The target was a bacterial histidine phosphatase family protein.

Target sequence: MTIIYFVRHGESEWNASGNRYCGRTDIKLSNIGKQQAQMAATLLQDVQFTGAYSSPLCRARETGEYILLNHEEFVPIQNDERLIEANFGEWEGKRLEVFIAEDPKYWDQWLKDPGSTKAGKTGENAFEIFQRVNEFVNDVVNQHPEGTILVTAHSWVIRFFVAGTLEIPFRNYRMIAQDNVGVTIFKRTKDDEGRFLAINLNTHIKKS

Starting minibinder: MSDEEVAAELAEILKRDPEEGLDAIAREGRRGIRLIGRIIREHGPEVIAPVRDRLIELKKELHRR

The two are predicted to dock like this:
């Protein structure tokens, strides 16, 4: 069987400075994002990864590099374009309240049916995101039938994979929490649909 | 020397002078890179923090060869 550890990247500079939608803009981790990546590394230090994949965006790759530095065994990270964040179209670089105010009717259409509505008019819809991530997962399961795999990626990538896999309507994706460096664990064979062992595990983030 | 002993020695160098510690890890080659995880577990992540990004780059460089 294959076990996949999905990790959302640490906080980006745009998250820290007004919570702008990063999308495919290659925004770096903030200083807090680097600290979060180290916290994820500590949480996962005893997991024996046999493979690693990352979104090509630097915030995701750097998070994966922090996690794997703690491991004695070398595990190379492979970029996979199917893990890249959503194409947000015209929403790219904007805060939520700004682009809602620009076209509230289009935002309502997105809320009702993100599966068929393209983000930011020109971006991706939720079904397109699910499809490319599901194809990636199928390939990983086939290539690593006994593997423990690290995957560093993005909020919408993980949320729509969870929603599509569990047959949750894509309009409900906002009900699926994904914190920066939250961990989602998915177990599957080539012969089954899999199961989530954890969704947004975040005990490493909220120490008091 | 054992891996535990080498890791402890590298950790002491890192605490004293992070740049010298980085150079010492580099001179150990693949063994030094493999021991970064042990250094972190046994001596804490703060020991490598000043040079963490450079250790990531060193690890990548050694495995490209």
């Amino acid at each position: 069987m294959t076990i996949i550890y999905f990790v959302r990247h640490g906080e980006s500079e745009w998250n820290a400075s007004g919570n702008r939608y990063c999308g495919r803009t290659d925004i770096k981790l903030s200083n807090i994002g680097k600290q979060q990546a180290q916290m994820a590394a500590t949480l996962l230090q005893d997991v024996q990864f046999t493979g690693a994949y990352s979104s090509p965006l630097c915030r995701a790759r750097e998070t994966g590099e922090y996690i794997l530095l703690n491991h004695e065994e070398f595990v190379p990270i492979q970029n996979d374009e199917r893990l890249i964040e959503a194409n947000f179209g015209e929403w790219e670089g904007k805060r939520l309240e700004v682009f809602i105010a620009e076209d509230p009717k289009y935002w309502d259409q997105w809320l009702k049916d993100p599966g068929s509505t393209k983000a930011g008019k020109t971006g991706e819809n939720a079904f397109e995101i699910f499809q490319r991530v599901n194809e990636f997962v199928n390939d990983v399961v086939n290539q690593h039938p006994e593997g423990t795999i690290l995957v560093t990626a993005h909020s919408w990538v993980i949320r729509f994979f969870v929603a599509g896999t569990l047959e949750i309507p894509f309009r409900n994706y906002r009900m699926i929490a994904q914190d920066n460096v939250g961990v989602t664990i998915f177990k599957r064979t080539k012969d089954d649909e899999g199961r989530f062992l954890a969704i947004n595990l975040n005990t490493h983030i909220k120490k008091s | 020397m054992s891996d535990e002993e080498v890791a402890a020695e590298l950790a002491e160098i890192l605490k004293r002078d992070p740049e010298e510690g980085l150079d010492a890890i580099a001179r150990e080659g693949r063994r030094g890179i493999r021991l970064i995880g042990r250094i972190i577990r046994e001596h804490g992540p703060e020991v490598i923090a000043p040079v963490r990004d450079r250790l990531i780059e060193l690890k990548k460089e050694l495995h490209r060869r």

All structures and binding outcomes here are predictions drawn from a modelled interface, not measurements.

The first candidate carried I40V/R52Y. In the starting binder, Ile40 on helix 3 rested against target Asn70, while Arg52 on helix 5 hydrogen-bonded to target Gln38 and lay against Tyr66 and Leu69. The predicted affinity conferred by the pair exceeded that of the starting design, and this candidate became the template for further mutation. Val40 still met Asn70. Tyr52 packed against Gln38, Tyr66 and Leu69 and hydrogen-bonded to the Tyr66 backbone and to Asn70, and binder Leu55 now reached Leu69. A ring tipped with a hydroxyl plausibly suited this partly nonpolar patch, although neither mutation was tested alone.

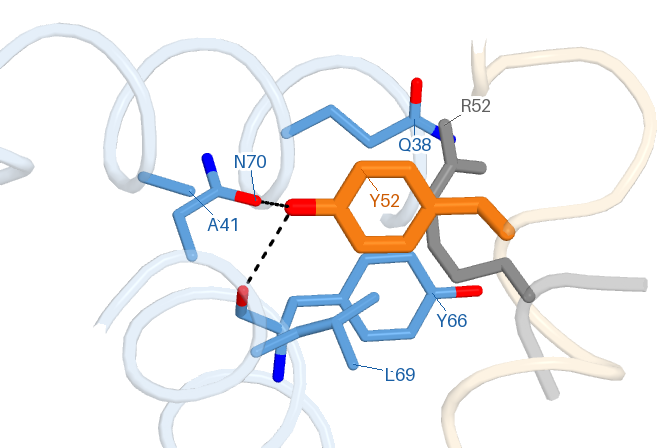
R52Y with target Gln38, Ala41, Tyr66, Leu69 and Asn70, the old side chain in gray, the new one in orange and target residues in blue. Here and below, any dashes link polar atoms that lie close in one sampled model; the text counts only contacts that most of the models share.

Y52N/D53N changed neighbors on helix 5. Binder Tyr52 had covered the target patch around Tyr66 and Leu69, and Asp53 had formed a salt bridge with target Lys34 and a hydrogen bond to Tyr66. The model suggested that the mutations left affinity far lower than before. No reliable pose emerged, possibly because the asparagines supplied neither the ring's surface nor the negative charge.

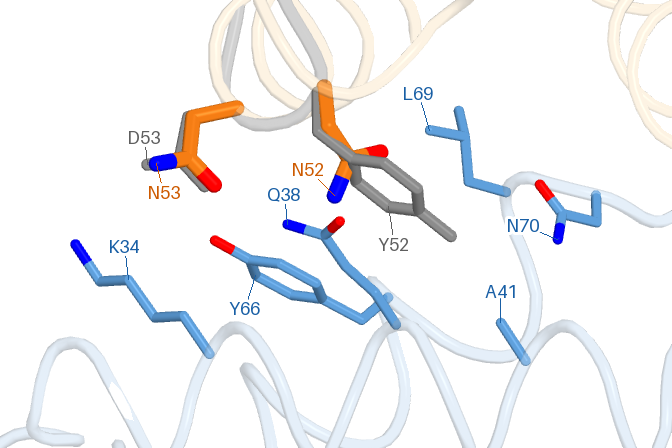
Y52N/D53N laid onto the template's pose, with target Lys34, Gln38, Ala41, Tyr66, Leu69 and Asn70.

H63Y replaced a histidine near the end of binder helix 5 that had leaned on target Phe74. Bearing this substitution, the binder was predicted to bind more strongly, and it became the template. Tyr63 kept the same partner, so its larger aromatic ring probably made fuller use of an existing contact.

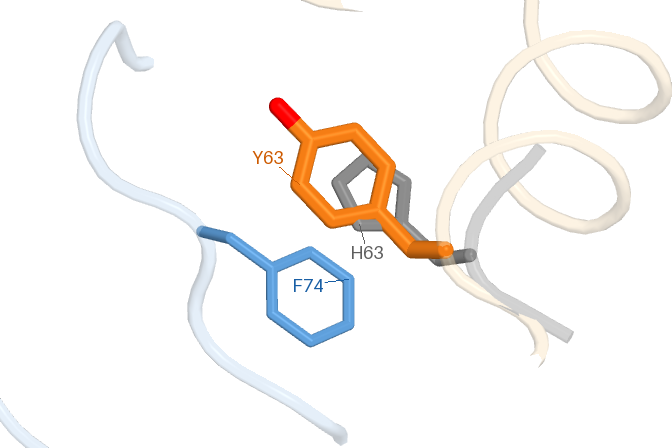
H63Y beside target Phe74.

Next came L55G/K59R, both on helix 5. Binder Leu55 had touched target Leu69, and Lys59 had hydrogen-bonded to the backbone of target Leu68 while lying against Phe74. The variant was expected to bind worse and was dropped. Arg59 preserved both lysine contacts and added Leu69, whereas Gly55 hardly reached that residue. Lost nonpolar packing and glycine's tendency to loosen helices were likely costs, though the arginine could have contributed.

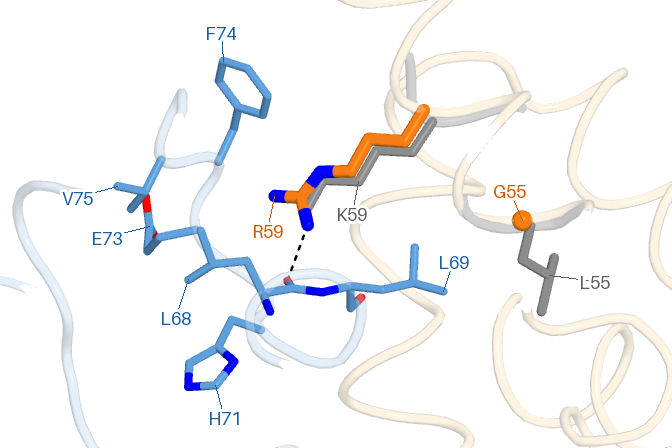
L55G/K59R with target Leu68, Leu69, His71, Glu73, Phe74 and Val75.

D53L/K60R altered two charged positions on helix 5. Binder Asp53 had engaged target Lys34 and Tyr66, and Lys60 had formed a salt bridge with target Glu65. Within the binding region, these mutations were predicted to disfavor binding heavily, and the binder could not be placed with confidence. Arginine retained a positive charge, but leucine could replace neither of the aspartate's polar bonds, making it the likelier culprit.

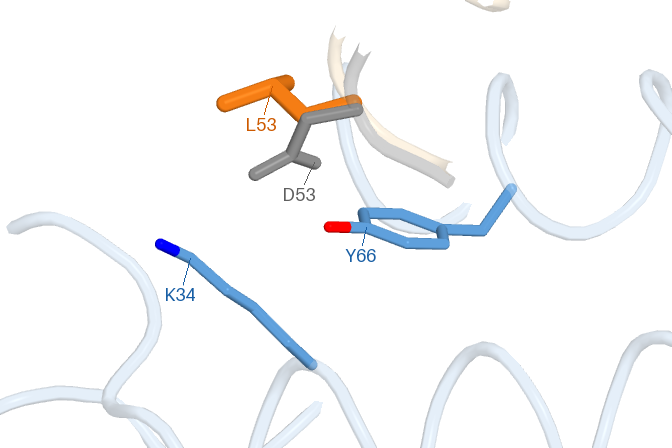
D53L with target Lys34 and Tyr66.

In G37I/K60Y, the binder exchanged a helix 3 glycine that had grazed target Gln45 and Asn70, and the lysine paired with target Glu65. The computed affinity trailed that of the template by a wide margin. Ile37 rested on Asn70, and Tyr60 lay against Glu65, hydrogen-bonding to it and to target Arg61. The salt bridge was gone, however, as was the contact between binder Arg34 and target Glu72. The new neutral contacts apparently did not repay those losses.

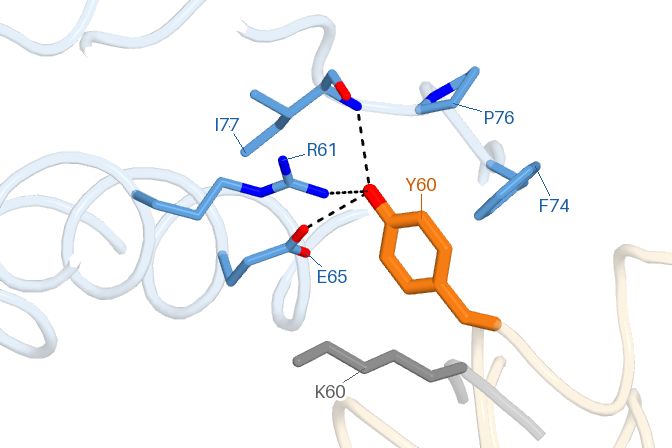
K60Y with target Arg61, Glu65, Phe74, Pro76 and Ile77.

A49L/Y52L/K59L put leucines into helices 4 and 5. Binder Ala49 had only brushed target Gln38, Tyr52 had occupied the Tyr66 patch, and Lys59 had held the target's Leu68 backbone and Phe74. The model put affinity far below its previous level and gave no dependable arrangement of the complex. Leucine side chains cannot form hydrogen bonds, so the added hydrophobicity may have come at the expense of bonds that positioned the helix.

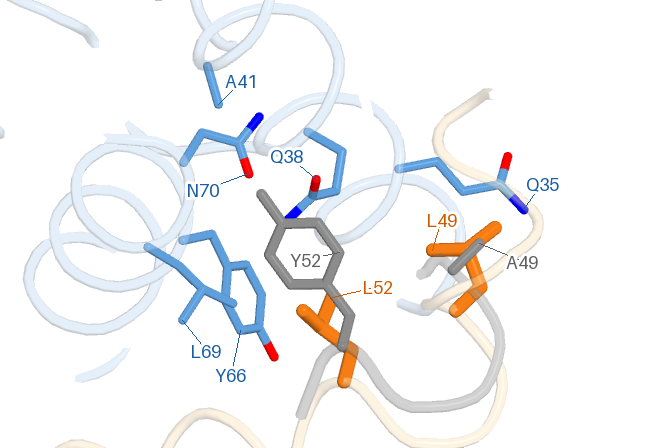
A49L/Y52L with target Gln35, Gln38, Ala41, Tyr66, Leu69 and Asn70.

V6A trimmed a valine on binder helix 1 that had no lasting contact with the target. With this substitution, the binder was predicted to bind with about the same strength, and the template was retained. Ala6 likewise stayed out of the interface, which probably explained the indifference.

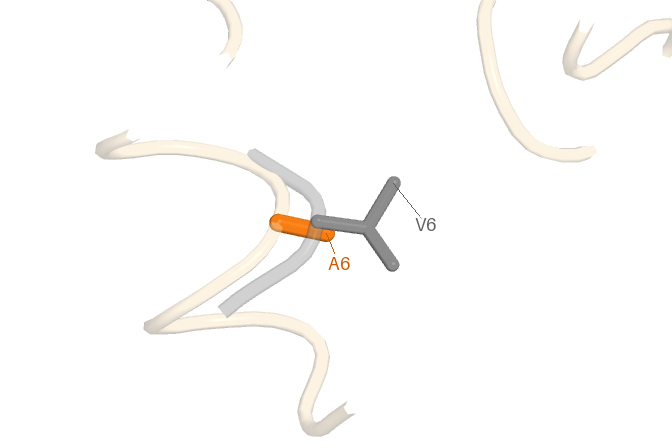
V6A, with no target residue near enough to be drawn.

I33K/L55F/K60N involved helices 3 and 5. Binder Ile33 had skimmed target Leu69, Leu55 had packed against it, and Lys60 had paired with target Glu65. The variant probably bound far worse, according to the model, which found no convincing pose. Asparagine could not sustain the salt bridge, and a new charge and a bulkier ring might have disturbed the packing around Leu69, but these effects could not be separated.

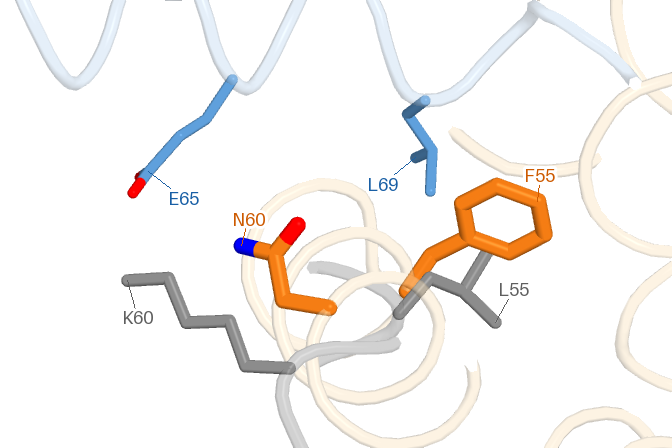
L55F/K60N laid onto the template's pose, with target Glu65 and Leu69.

R41H/Y52Q followed. Binder Arg41, on helix 3, had lain against target Gln45 and formed a salt bridge with Asp46, while Tyr52 had bonded to the target's Tyr66 backbone and Asn70. In the prediction, this pair strongly disfavored binding. His41 hydrogen-bonded to Gln45 but lost Asp46. Gln52 still touched target Gln38, Tyr66 and Leu69, yet hydrogen-bonded only to Gln38, much as the original arginine had. Both the missing charge pair and the missing ring may have mattered.

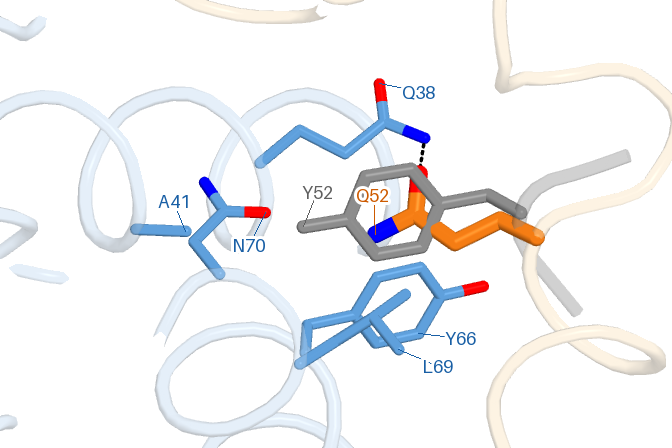
Y52Q with target Gln38, Ala41, Tyr66, Leu69 and Asn70.

V40A/Y63R changed binder Val40, by then only in glancing contact with target Thr42, Gln45 and Asn70, and Tyr63, which sat against target Phe74. The affinity predicted for this candidate fell far short of the template's, and its placement was uncertain. Losing the aromatic partner for Phe74 was a reasonable explanation given the H63Y result, although shortening residue 40 could also have hurt.

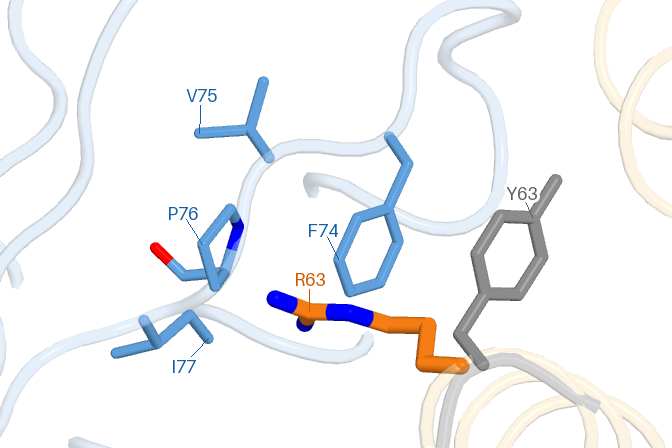
Y63R laid onto the template's pose, with target Phe74, Val75, Pro76 and Ile77.

K59R/K60Q replaced adjacent lysines on binder helix 5, the first contacting target Leu68 and Phe74 and the second Glu65. Modelling suggested that affinity ended up much lower than before, with no trustworthy pose. Since Arg59 had preserved the lysine's contacts in an earlier candidate, suspicion fell more on removing the positive charge opposite Glu65.

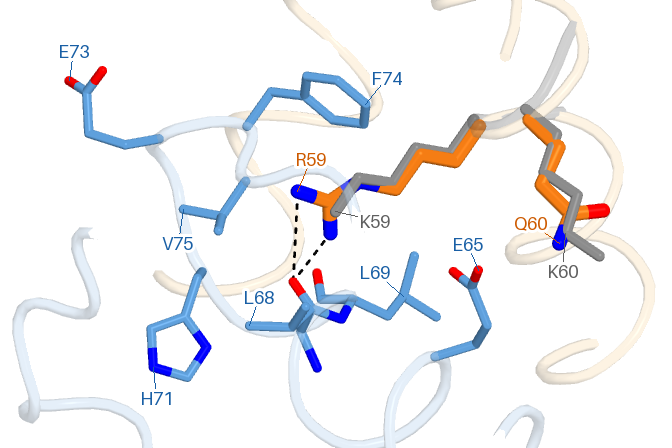
K59R/K60Q with target Glu65, Leu68, Leu69, His71, Glu73, Phe74 and Val75.

E4P/E9R/G37A combined mutations on helices 1 and 3. Binder Glu4 and Glu9 had made no persistent target contact, and Gly37 had scarcely reached target Gln45 and Asn70. Bearing these substitutions, the binder was predicted to bind far more strongly, and all three entered the template. Pro4 and Arg9 remained off the interface, while Ala37 settled against target His71 and Glu72. Its methyl group may have filled a small gap and steadied the helix, though indirect help from the helix 1 mutations could not be excluded.

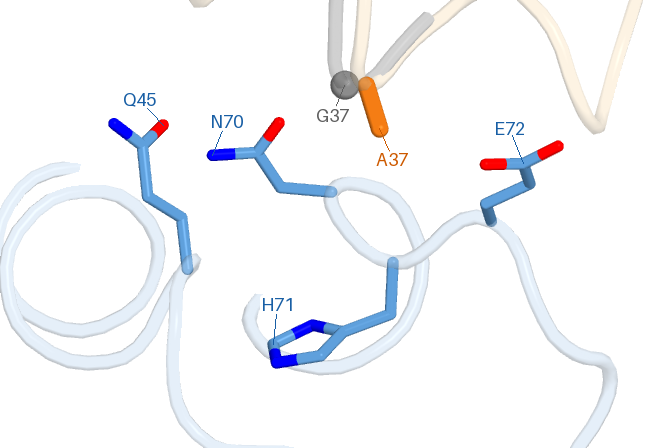
G37A with target Gln45, Asn70, His71 and Glu72.

Y52V/I56Q/Y63V ran along one face of helix 5 in the new template. Binder Tyr52 had contacted target Gln38, Tyr66 and Leu69, Ile56 had nestled among target Glu65, Tyr66 and Leu69, and Tyr63 had met Phe74. The variant was expected to bind much worse, and the model settled on no clear binding mode. Removing both rings and making the residue between them polar probably stripped away much of the packing surface.

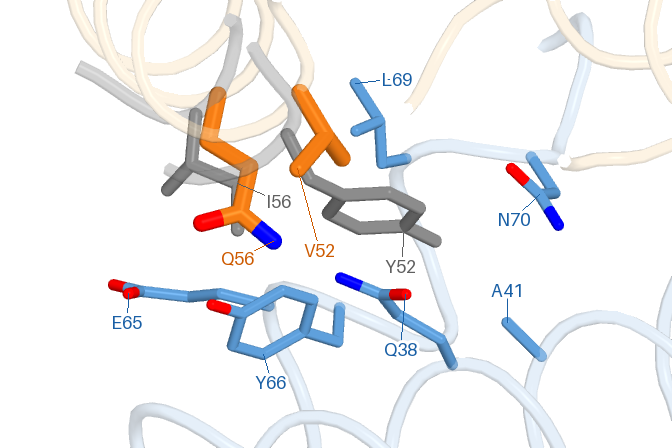
Y52V/I56Q with target Gln38, Ala41, Glu65, Tyr66, Leu69 and Asn70.

D53V/I56L exchanged the binder aspartate bonded to target Lys34 and Tyr66, and the isoleucine lying against target Glu65, Tyr66 and Leu69. These changes in the binding region were computed to disfavor binding sharply, leaving no credible pose. As with D53L, a nonpolar residue could not pair with Lys34, a plausible shared cause. Leucine's different branching at position 56 might have added a poor fit.

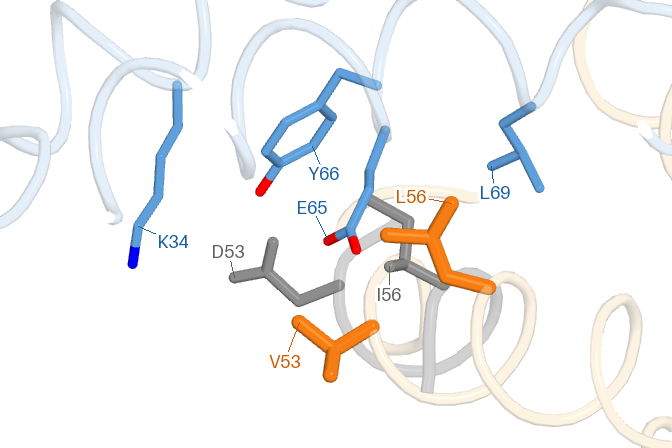
D53V/I56L with target Lys34, Glu65, Tyr66 and Leu69.

R34H/A37H/I56V spanned helices 3 and 5. Binder Arg34 had lightly touched target Glu72, Ala37 had abutted target His71 and Glu72, and Ile56 had sat on Glu65, Tyr66 and Leu69. The modelled affinity lagged far behind that of the template. His34 contacted Glu72 and bonded to its backbone, His37 bonded to the target's Gln45 backbone while touching Asn70, His71 and Glu72, and Val56 kept the isoleucine's partners. Elsewhere, binder Asp53 lost its salt bridge to target Lys34, binder Lys60 switched from target Glu65 to Glu62, and binder Glu57 came near the like-charged Glu62. The mutations seemed to have shifted helix 5 out of its charge pairings, outweighing the local additions.

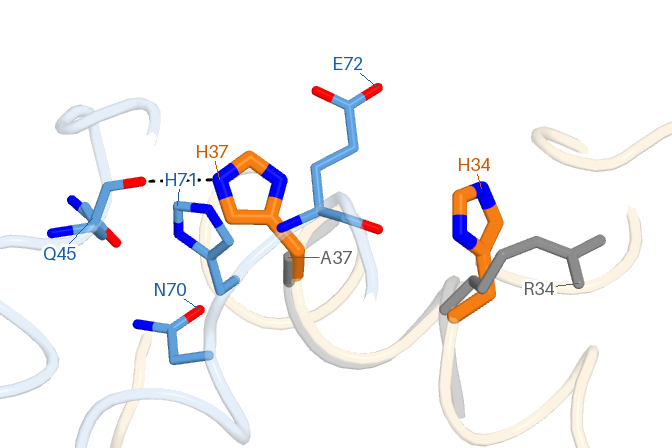
R34H/A37H with target Gln45, Asn70, His71 and Glu72.

I36A/A37V/K59E altered binder Ile36, which had reached from helix 3 to target Leu69, Ala37 beside target His71 and Glu72, and Lys59 at target Leu68 and Phe74. The model indicated affinity far lower than before and could not dock the candidate reliably. Glutamate cannot donate lysine's hydrogen bond to a backbone carbonyl, Ala36 offered less nonpolar surface, and Val37 might have crowded its site. Any of these could have contributed.

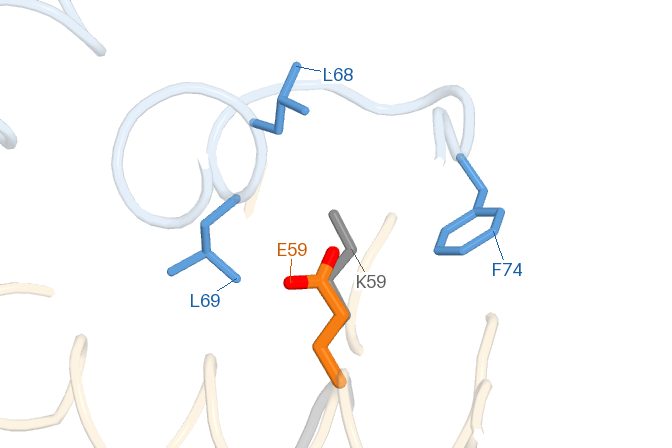
K59E laid onto the template's pose, with target Leu68, Leu69 and Phe74.

The best design overall was the template carrying E4P/E9R/G37A/I40V/R52Y/H63Y. It was predicted to bind far better than the starting minibinder, through a confidently modelled interface.

Final sequence: MSDPEVAARLAEILKRDPEEGLDAIAREGRRGIRLIARIVREHGPEVIAPVYDRLIELKKELYRR

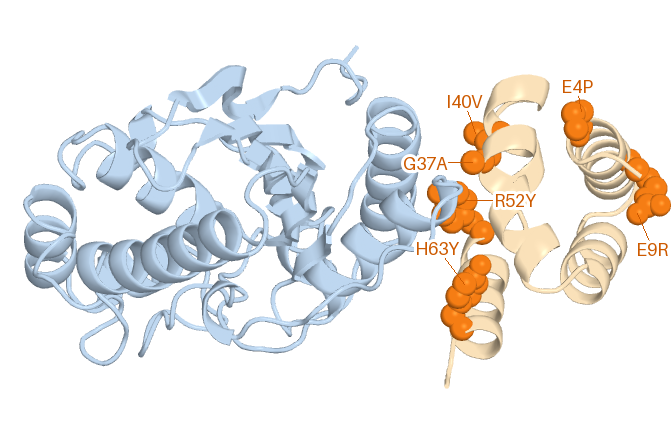
The whole final complex, with the target in pale blue, the binder in pale orange and side chains that differ from the start as orange spheres.

For this target, the predictions favored a binder whose helix 5 laid nonpolar side chains across target Tyr66, Leu69 and Phe74. That meant tyrosine at binder position 52 for packing and a hydrogen bond to the target backbone, aliphatic residues such as Leu55 and Ile56, and tyrosine at 63, the only gain traced to a single mutation. Charged residues framed this strip: an acid at 53 for target Lys34, a lysine at 60 for target Glu65, and a long hydrogen-bond donor at 59 for the target's Leu68 backbone. On helix 3, the favored design set Ile36 against target Leu69, a small alanine at 37 against His71 and Glu72, Val40 against Asn70, and Arg41 opposite Asp46.

The predictions went against candidates that gave up either tyrosine, removed a salt bridge, put glycine at 55 or placed something larger than alanine at 37, although each of those changes came with other mutations. Extra contacts brought no predicted benefit when the established charge pairs were lost along the way.